Q: A leucine lies exposed on a helix of the GlcG protein from Nitratireductor, near the edge of a strand. How does a nanobody sit against that surface?

The target sequence is: MNSVTNIDLETTIRLLGLCAERAGEIGVAMSFSVVDTAGHPVAIHRMDGAGWATLGFAQGKATAAAAMRMPSADLGTRWKDFPALTTAATVLNNGHFVPLPGGFPLKVDGVVVGAIGASGGTGAQDADACLTGIAKLGGLDPQQ

The starting nanobody is: EVQLVESGGGLVQAGGSLRLSCVASGISIGSDLMAWYRQPPGNERDWVATIYRDITSYADSVKGRFTVSRDNAKNTLYLQMNSLEPEDTATYYCWDYDNSIWGQGTLVTVSS

Modelled complex:
């Protein structure tokens, strides 16, 4: 028997709102996608003005982070010299695998419960929006 | 054995400066997502600043006055607080997202 904890919808909506707020402060319209531990979408936020392609990139970054339990940028660095792995992962995941900056695992008590991905800015801007949203969410869910 | 310990709090007059430290033991904070929070007396814990590698962000109320930084050789997170105001009075907490741990807090009191 194996139990898995996944991020719930309520927490996802709070996180997406905080990330979108930060993207607004940065001045960039983005898309965000949150997936569970199996890479299944929980919710998506596409800010007004975000390009239509940003949605797929956000989902691919989130899926890569969830599948490998690490930031999507780190996976890109790890596989830099093995392009066949990136190609295989992309094909095997129906195009939902983008090992580029902007995807991060979501954790509770050190355990991965899903992942978030963002697209619409530079890699640094995408990361800022996700990381700031995650940090702000920590204050909304008090820790013991 | 794993813990974060804040220090550097105290009493300071408005307009003054303090530098808070958060020393980690039992873990390496290297590239962890870390943040500073503060809890004003009688209020909820508020986000102050976040650091992830070279990426930093700040709450509007502290932007331009506070600077978060990290020294990996000392396994320490810092918060440089300048131009302090009475509303900055709070207990300041260090938080490591990757390891899900909080420090015990350090009290900062800003008087006029």
């Amino acid at each position: 028997m194996n139990s898995v904890t996944n991020i719930d919808l309520e927490t996802t909506i709070r996180l997406l709102g905080l990330c979108a707020e930060r993207a607004g402060e940065i001045g960039v319209a983005m898309s965000f996608s949150v997936v569970d531990t199996a890479g299944h979408p929980v919710a998506i936020h596409r800010m007004d003005g975000a390009g239509w392609a940003t949605l797929g990139f956000a989902q691919g970054k989130a899926t890569a982070a969830a599948a490998m339990r690490m930031p999507s940028a780190d996976l890109g660095t790890r596989w830099k010299d093995f392009p066949a792995l990136t190609t295989a992962a992309t094909v095997l995941n129906n195009g939902h695998f983008v090992p580029l900056p902007g995807g991060f695992p979501l954790k509770v008590d050190g355990v991965v419960v899903g992942a978030i991905g963002a697209s619409g800015g530079t890699g640094a801007q995408d990361a800022d929006a996700c990381l700031t949203g995650i940090a702000k969410l920590g204050g909304l869910d008090p820790q013991q | 054995e794993v813990q974060l310990v804040e220090s550097g709090g105290g009493l300071v007059q408005a307009g003054g400066s303090l530098r808070l430290s958060c020393v980690a033991s039992g873990i390496s904070i290297g590239s962890d997502l870390m943040a500073w929070y503060r809890q004003p007396p009688g209020n909820e814990r508020d986000w102050v600043a976040t650091i992830y590698r070279d990426i930093t962000s700040y709450a509007d109320s502290v932007k331009g006055r506070f600077t978060v930084s990290r020294d990996n050789a000392k396994n320490t997170l810092y918060l440089q607080m300048n131009s302090l105001e009475p509303e900055d009075t709070a207990t300041y907490y260090c938080w490591d997202y990757d390891n899900s741990i909080w420090g015990q807090g350090t009290l900062v009191t800003v008087s006029s």

A: That leucine is target L131, with positions numbered sequentially along each chain rather than by an antibody scheme. The binder's CDR2 and framework cover its helix, while CDR3 reaches the strand around target K107 and the loop beyond. All structures and outcomes here are computed, not measured, with each effect judged by comparing modelled interfaces. Each mutant is compared with the template, the best design so far.

Q: What does T50I+S57D do in the binder's CDR2?

A: It is predicted to impair binding severely. Binder T50 rests on target A135 and S57 hydrogen-bonds to target T132, but the mutant has no reliable placement. Aspartate near target D128 could be repelled, though either mutation may be responsible.

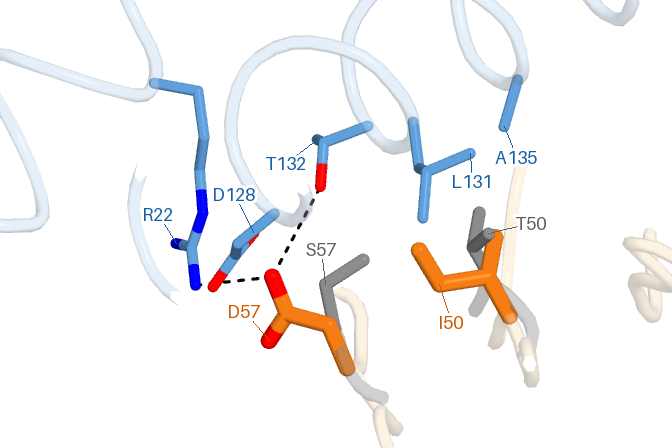
T50I+S57D near target D128, T132 and A135, with old side chains gray, new ones orange and target residues blue. Here and below, any dashes link polar atoms that lie close in one sampled model; the text goes by what most predictions agree on, which may be fewer bonds.

Q: And I55L, in the same loop?

A: Binding is predicted to improve, so this becomes the template. The side chain trades contact with target D128 for A127, a plausibly better partner for a hydrocarbon. Elsewhere, binder D98 gains a backbone hydrogen bond with target G110, though some packing on A135 disappears.

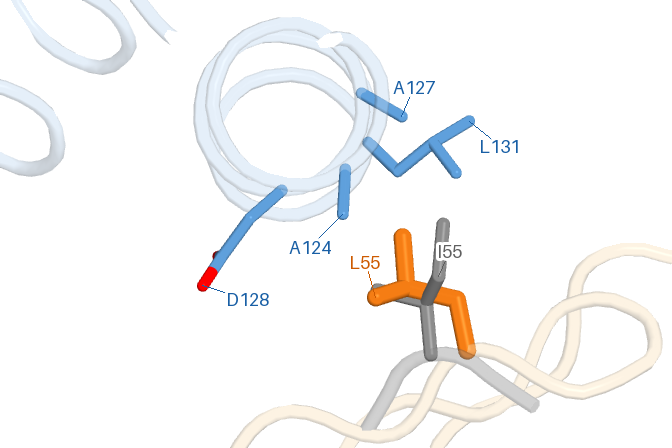
I55L beside target A127, D128 and L131.

Q: What about Y52G+L55Y, also in CDR2?

A: The pair is predicted to impair binding greatly. Binder Y52 covers target F104 and L131, whereas glycine only grazes D74. The new Y55 lies against target A73 and D74, the nanobody shifts, and binder L33 leaves L131 and I134. Losing hydrophobic cover is a likely cost, but the mutations cannot be separated.

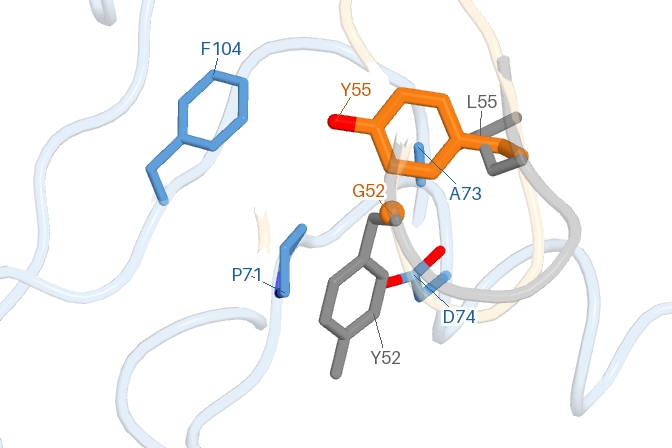
Y52G+L55Y near target A73, D74 and F104, with the old binder laid onto the new pose.

Q: How does W95Y fare, at the base of CDR3?

A: It too is predicted to impair binding greatly. Tryptophan lies on target A135 and G138, while tyrosine contacts P142 instead. Those small residues probably leave a flat surface that suits the broader ring.

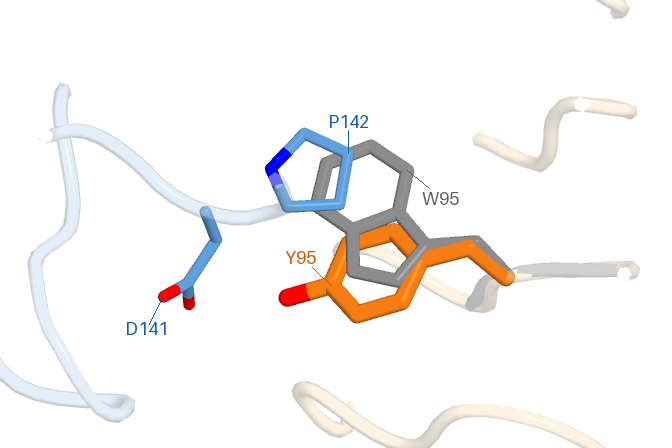
W95Y near target D141 and P142, with the old binder laid onto the new pose.

Q: Back in CDR2, what comes of Y52M+S57R?

A: This mutant is predicted to impair binding severely. The template has binder Y52 on target F104 and L131, and S57 now hydrogen-bonded to D128. Arginine might in principle pair with that aspartate, but no dependable pose emerges, so contacts cannot show the cause.

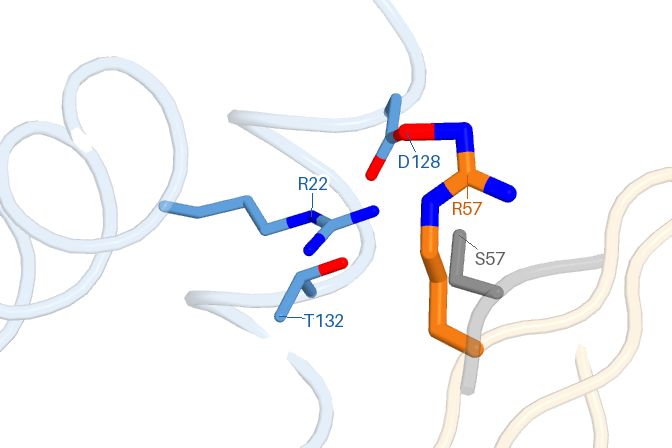
S57R near target R22, D128 and T132.

Q: What happens with T50V+Y97R, spanning CDR2 and CDR3?

A: Together they are predicted to improve binding, and both carry forward. Valine settles on target L131 and A135, which threonine only brushes in the template, so a nonpolar group of similar size seems to suit. Arginine gives up tyrosine's contact with target I134 and hydrogen-bonds to the backbone of P105 instead of K107. It lies along K107 despite their like charges, perhaps helped by a new salt bridge from binder D32 to that lysine. Neither mutation can take sole credit.

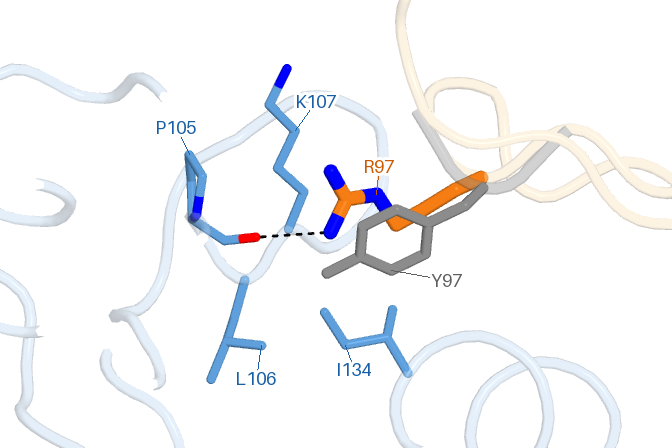
Y97R beside target P105, K107 and I134.

Q: And S57L+R97Q, in those same loops?

A: These are predicted to impair binding sharply. Leucine replaces serine's hydrogen bond to target D128 with packing on D128 and L131, while binder V50 loses L131, possibly through crowding. Glutamine bonds to the backbone of target K107 rather than P105, and the salt bridge from binder D32 disappears.

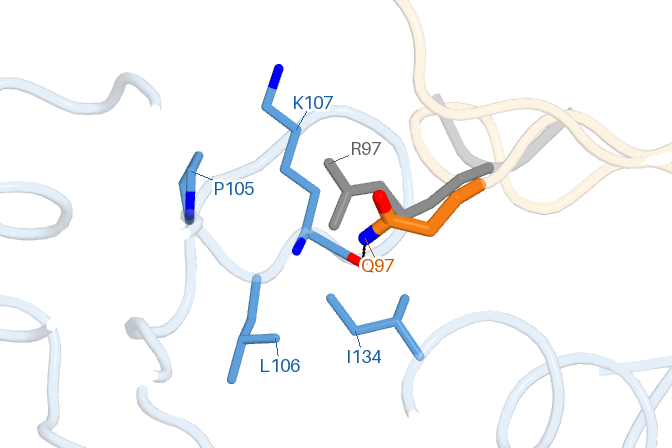
R97Q beside target P105, K107 and I134.

Q: What does V50K do alone?

A: Lysine there is predicted to impair binding greatly. It forms a salt bridge with target D128 and touches L131 and T132, but gives up valine's contact with A135. Binder Y52 also loses target P71, and L55 loses F104, which it reaches in this template. A long, charged chain probably disturbs the hydrophobic patch more than its salt bridge repays.

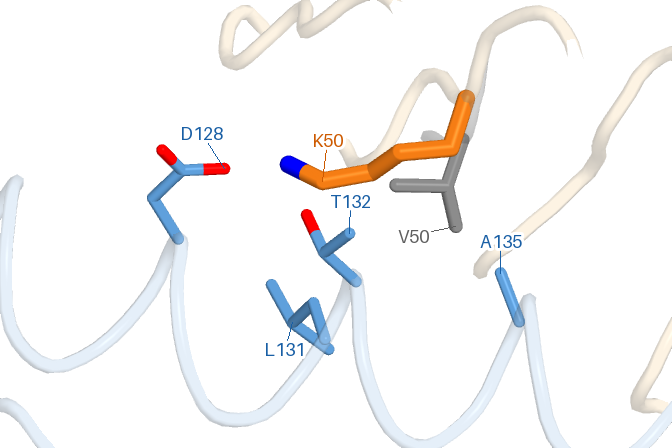
V50K among target D128, L131, T132 and A135.

Q: What about D98P in CDR3?

A: It is predicted to impair binding heavily. Proline keeps the backbone hydrogen bond with target G110 but cannot form aspartate's salt bridge with K107, and binder R97 stops packing on that lysine. The missing charge likely matters, although proline may also constrain the loop.

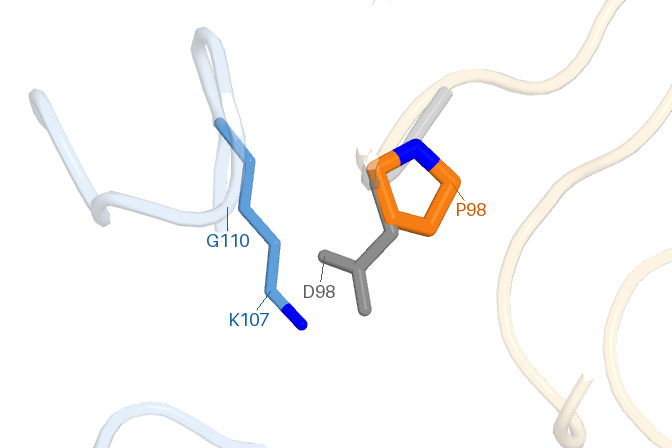
D98P near target K107 and G110.

Q: How about A35G+S100R, beside CDR1 and in CDR3?

A: This combination is predicted to impair binding greatly. Glycine loses alanine's faint touch on target A135. Serine hydrogen-bonds to both the backbone and side chain of target D109, and arginine exchanges those bonds for a salt bridge. The short polar residue may fit better, but glycine could also loosen the nanobody's fold.

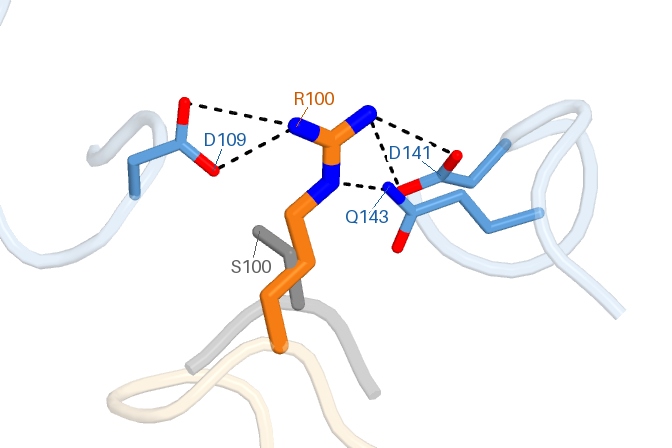
S100R near target D109, D141 and Q143.

Q: What does R53E+S57A do in CDR2?

A: Binding is predicted to improve, making this the template. Position 53 goes from a salt bridge with target D74 to a like charge near it, and alanine rests on target D128 where serine hydrogen-bonds. Binder D98 gains packing on target K107 as D32 lets go. These contacts do not explain the gain, and neither mutation is isolated.

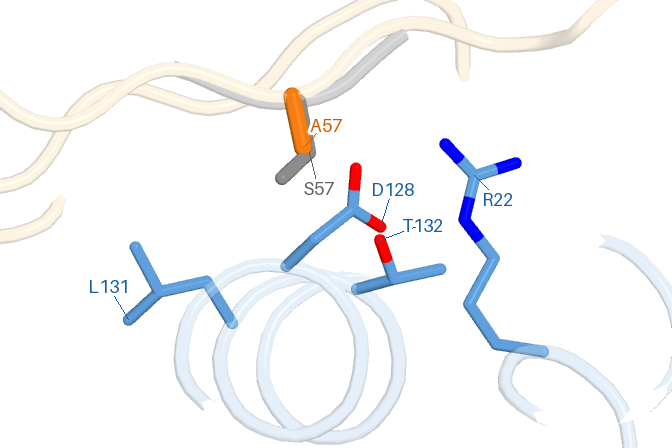
S57A near target D128, L131 and T132.

Q: And R97Q by itself?

A: It is predicted to impair binding. Arginine hydrogen-bonds to the backbone of target P105 and lies along K107, while glutamine only skims K107 and I134. Arginine's reach and bonding seem to outweigh any repulsion from the lysine.

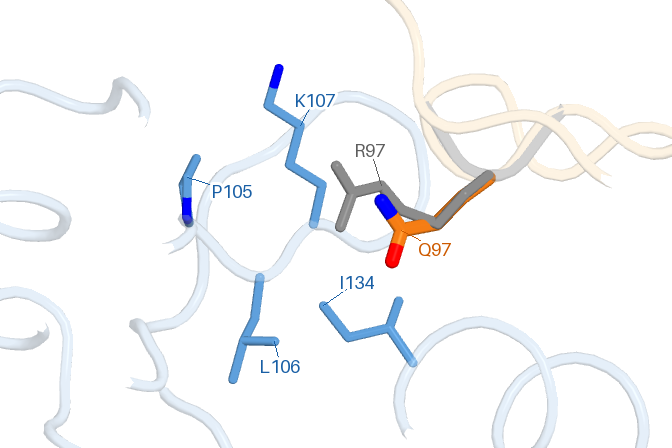
R97Q near target P105, L106 and K107.

Q: What follows from Y52D+A57H in CDR2?

A: The pair is predicted to impair binding sharply. Aspartate hardly meets target P71, F104 and L131, all of which tyrosine covers. Histidine goes beyond alanine's simple packing to hydrogen-bond with target D128 and T132, but binder V50 loses L131 and A135. The added polar contacts apparently cannot replace the hydrophobic ones.

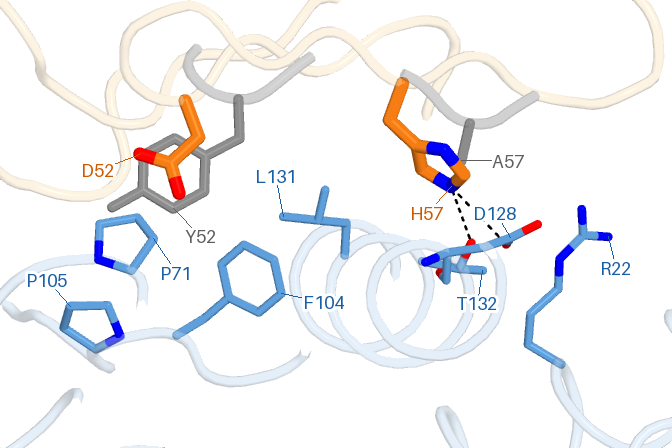
Y52D+A57H near target P71, F104, D128, L131 and T132.

Q: And V50L+E53L, in that loop too?

A: They are predicted to impair binding greatly. L50 keeps target L131 but swaps A135 for T132, much as lysine does, and binder L55 and A57 lose F104 and D128 respectively. L53 removes the like charge near target D74 without finding a stable partner. Excess bulk at position 50 is a plausible cause, though unproven in this pair.

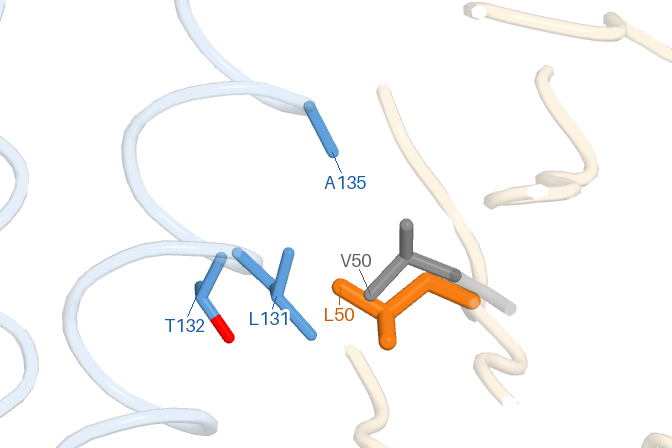
V50L beside target L131, T132 and A135.

Q: What about A57S+R97N, across CDR2 and CDR3?

A: This is predicted to impair binding. Serine turns alanine's packing into hydrogen bonds with target R22, D128 and T132. Asparagine, however, loses arginine's bond to target P105 and only grazes K107 and I134, while binder S100 loosens its hold on D109. The resemblance to R97Q suggests that the shorter side chain at 97 contributes.

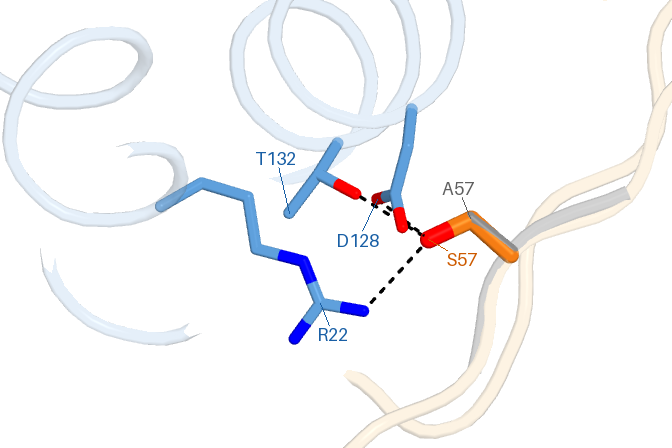
A57S near target R22, D128 and T132.

Q: Which design comes out best overall?

A: The one carrying T50V+R53E+I55L+S57A+Y97R, which is predicted to improve binding greatly over the start and has a confidently modelled interface.

Its sequence is: EVQLVESGGGLVQAGGSLRLSCVASGISIGSDLMAWYRQPPGNERDWVAVIYEDLTAYADSVKGRFTVSRDNAKNTLYLQMNSLEPEDTATYYCWDRDNSIWGQGTLVTVSS

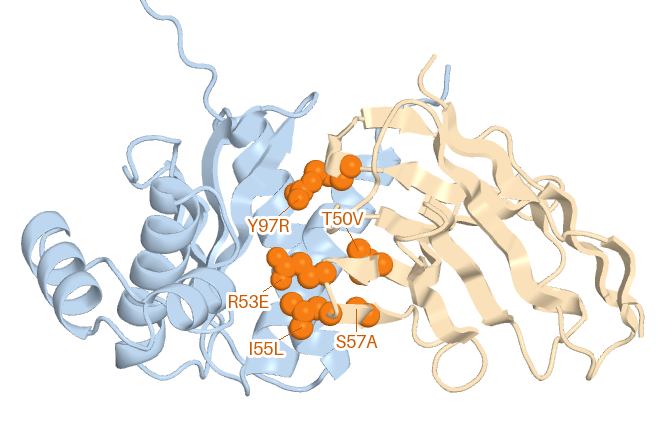
The final complex, target pale blue and binder pale orange, with side chains that differ from the start as orange spheres.

Q: What does this target want from a binder?

A: The predictions favor hydrophobic cover over target P71, F104, L131 and A135, supplied by a compact valine at binder position 50, an aromatic ring at 52 and leucine at 55. A small residue appears to suit 57, while the preference at 53 remains unclear. Binder W95 provides a broad ring against target G138, and the unvaried framework residues Y37 and W47 also hold the helix.

Along the strand and loop, the predictions favor a long hydrogen-bond donor at binder 97 for the backbone of target P105, aspartate at 98 for K107, and probably serine at 100 for D109. They argue against lysine at 50, tyrosine at 95, glutamine at 97 and proline at 98. Less certainly, because the evidence comes from paired mutations, they disfavor removing the ring at 52 or enlarging 50 or 57, even when a new polar contact results.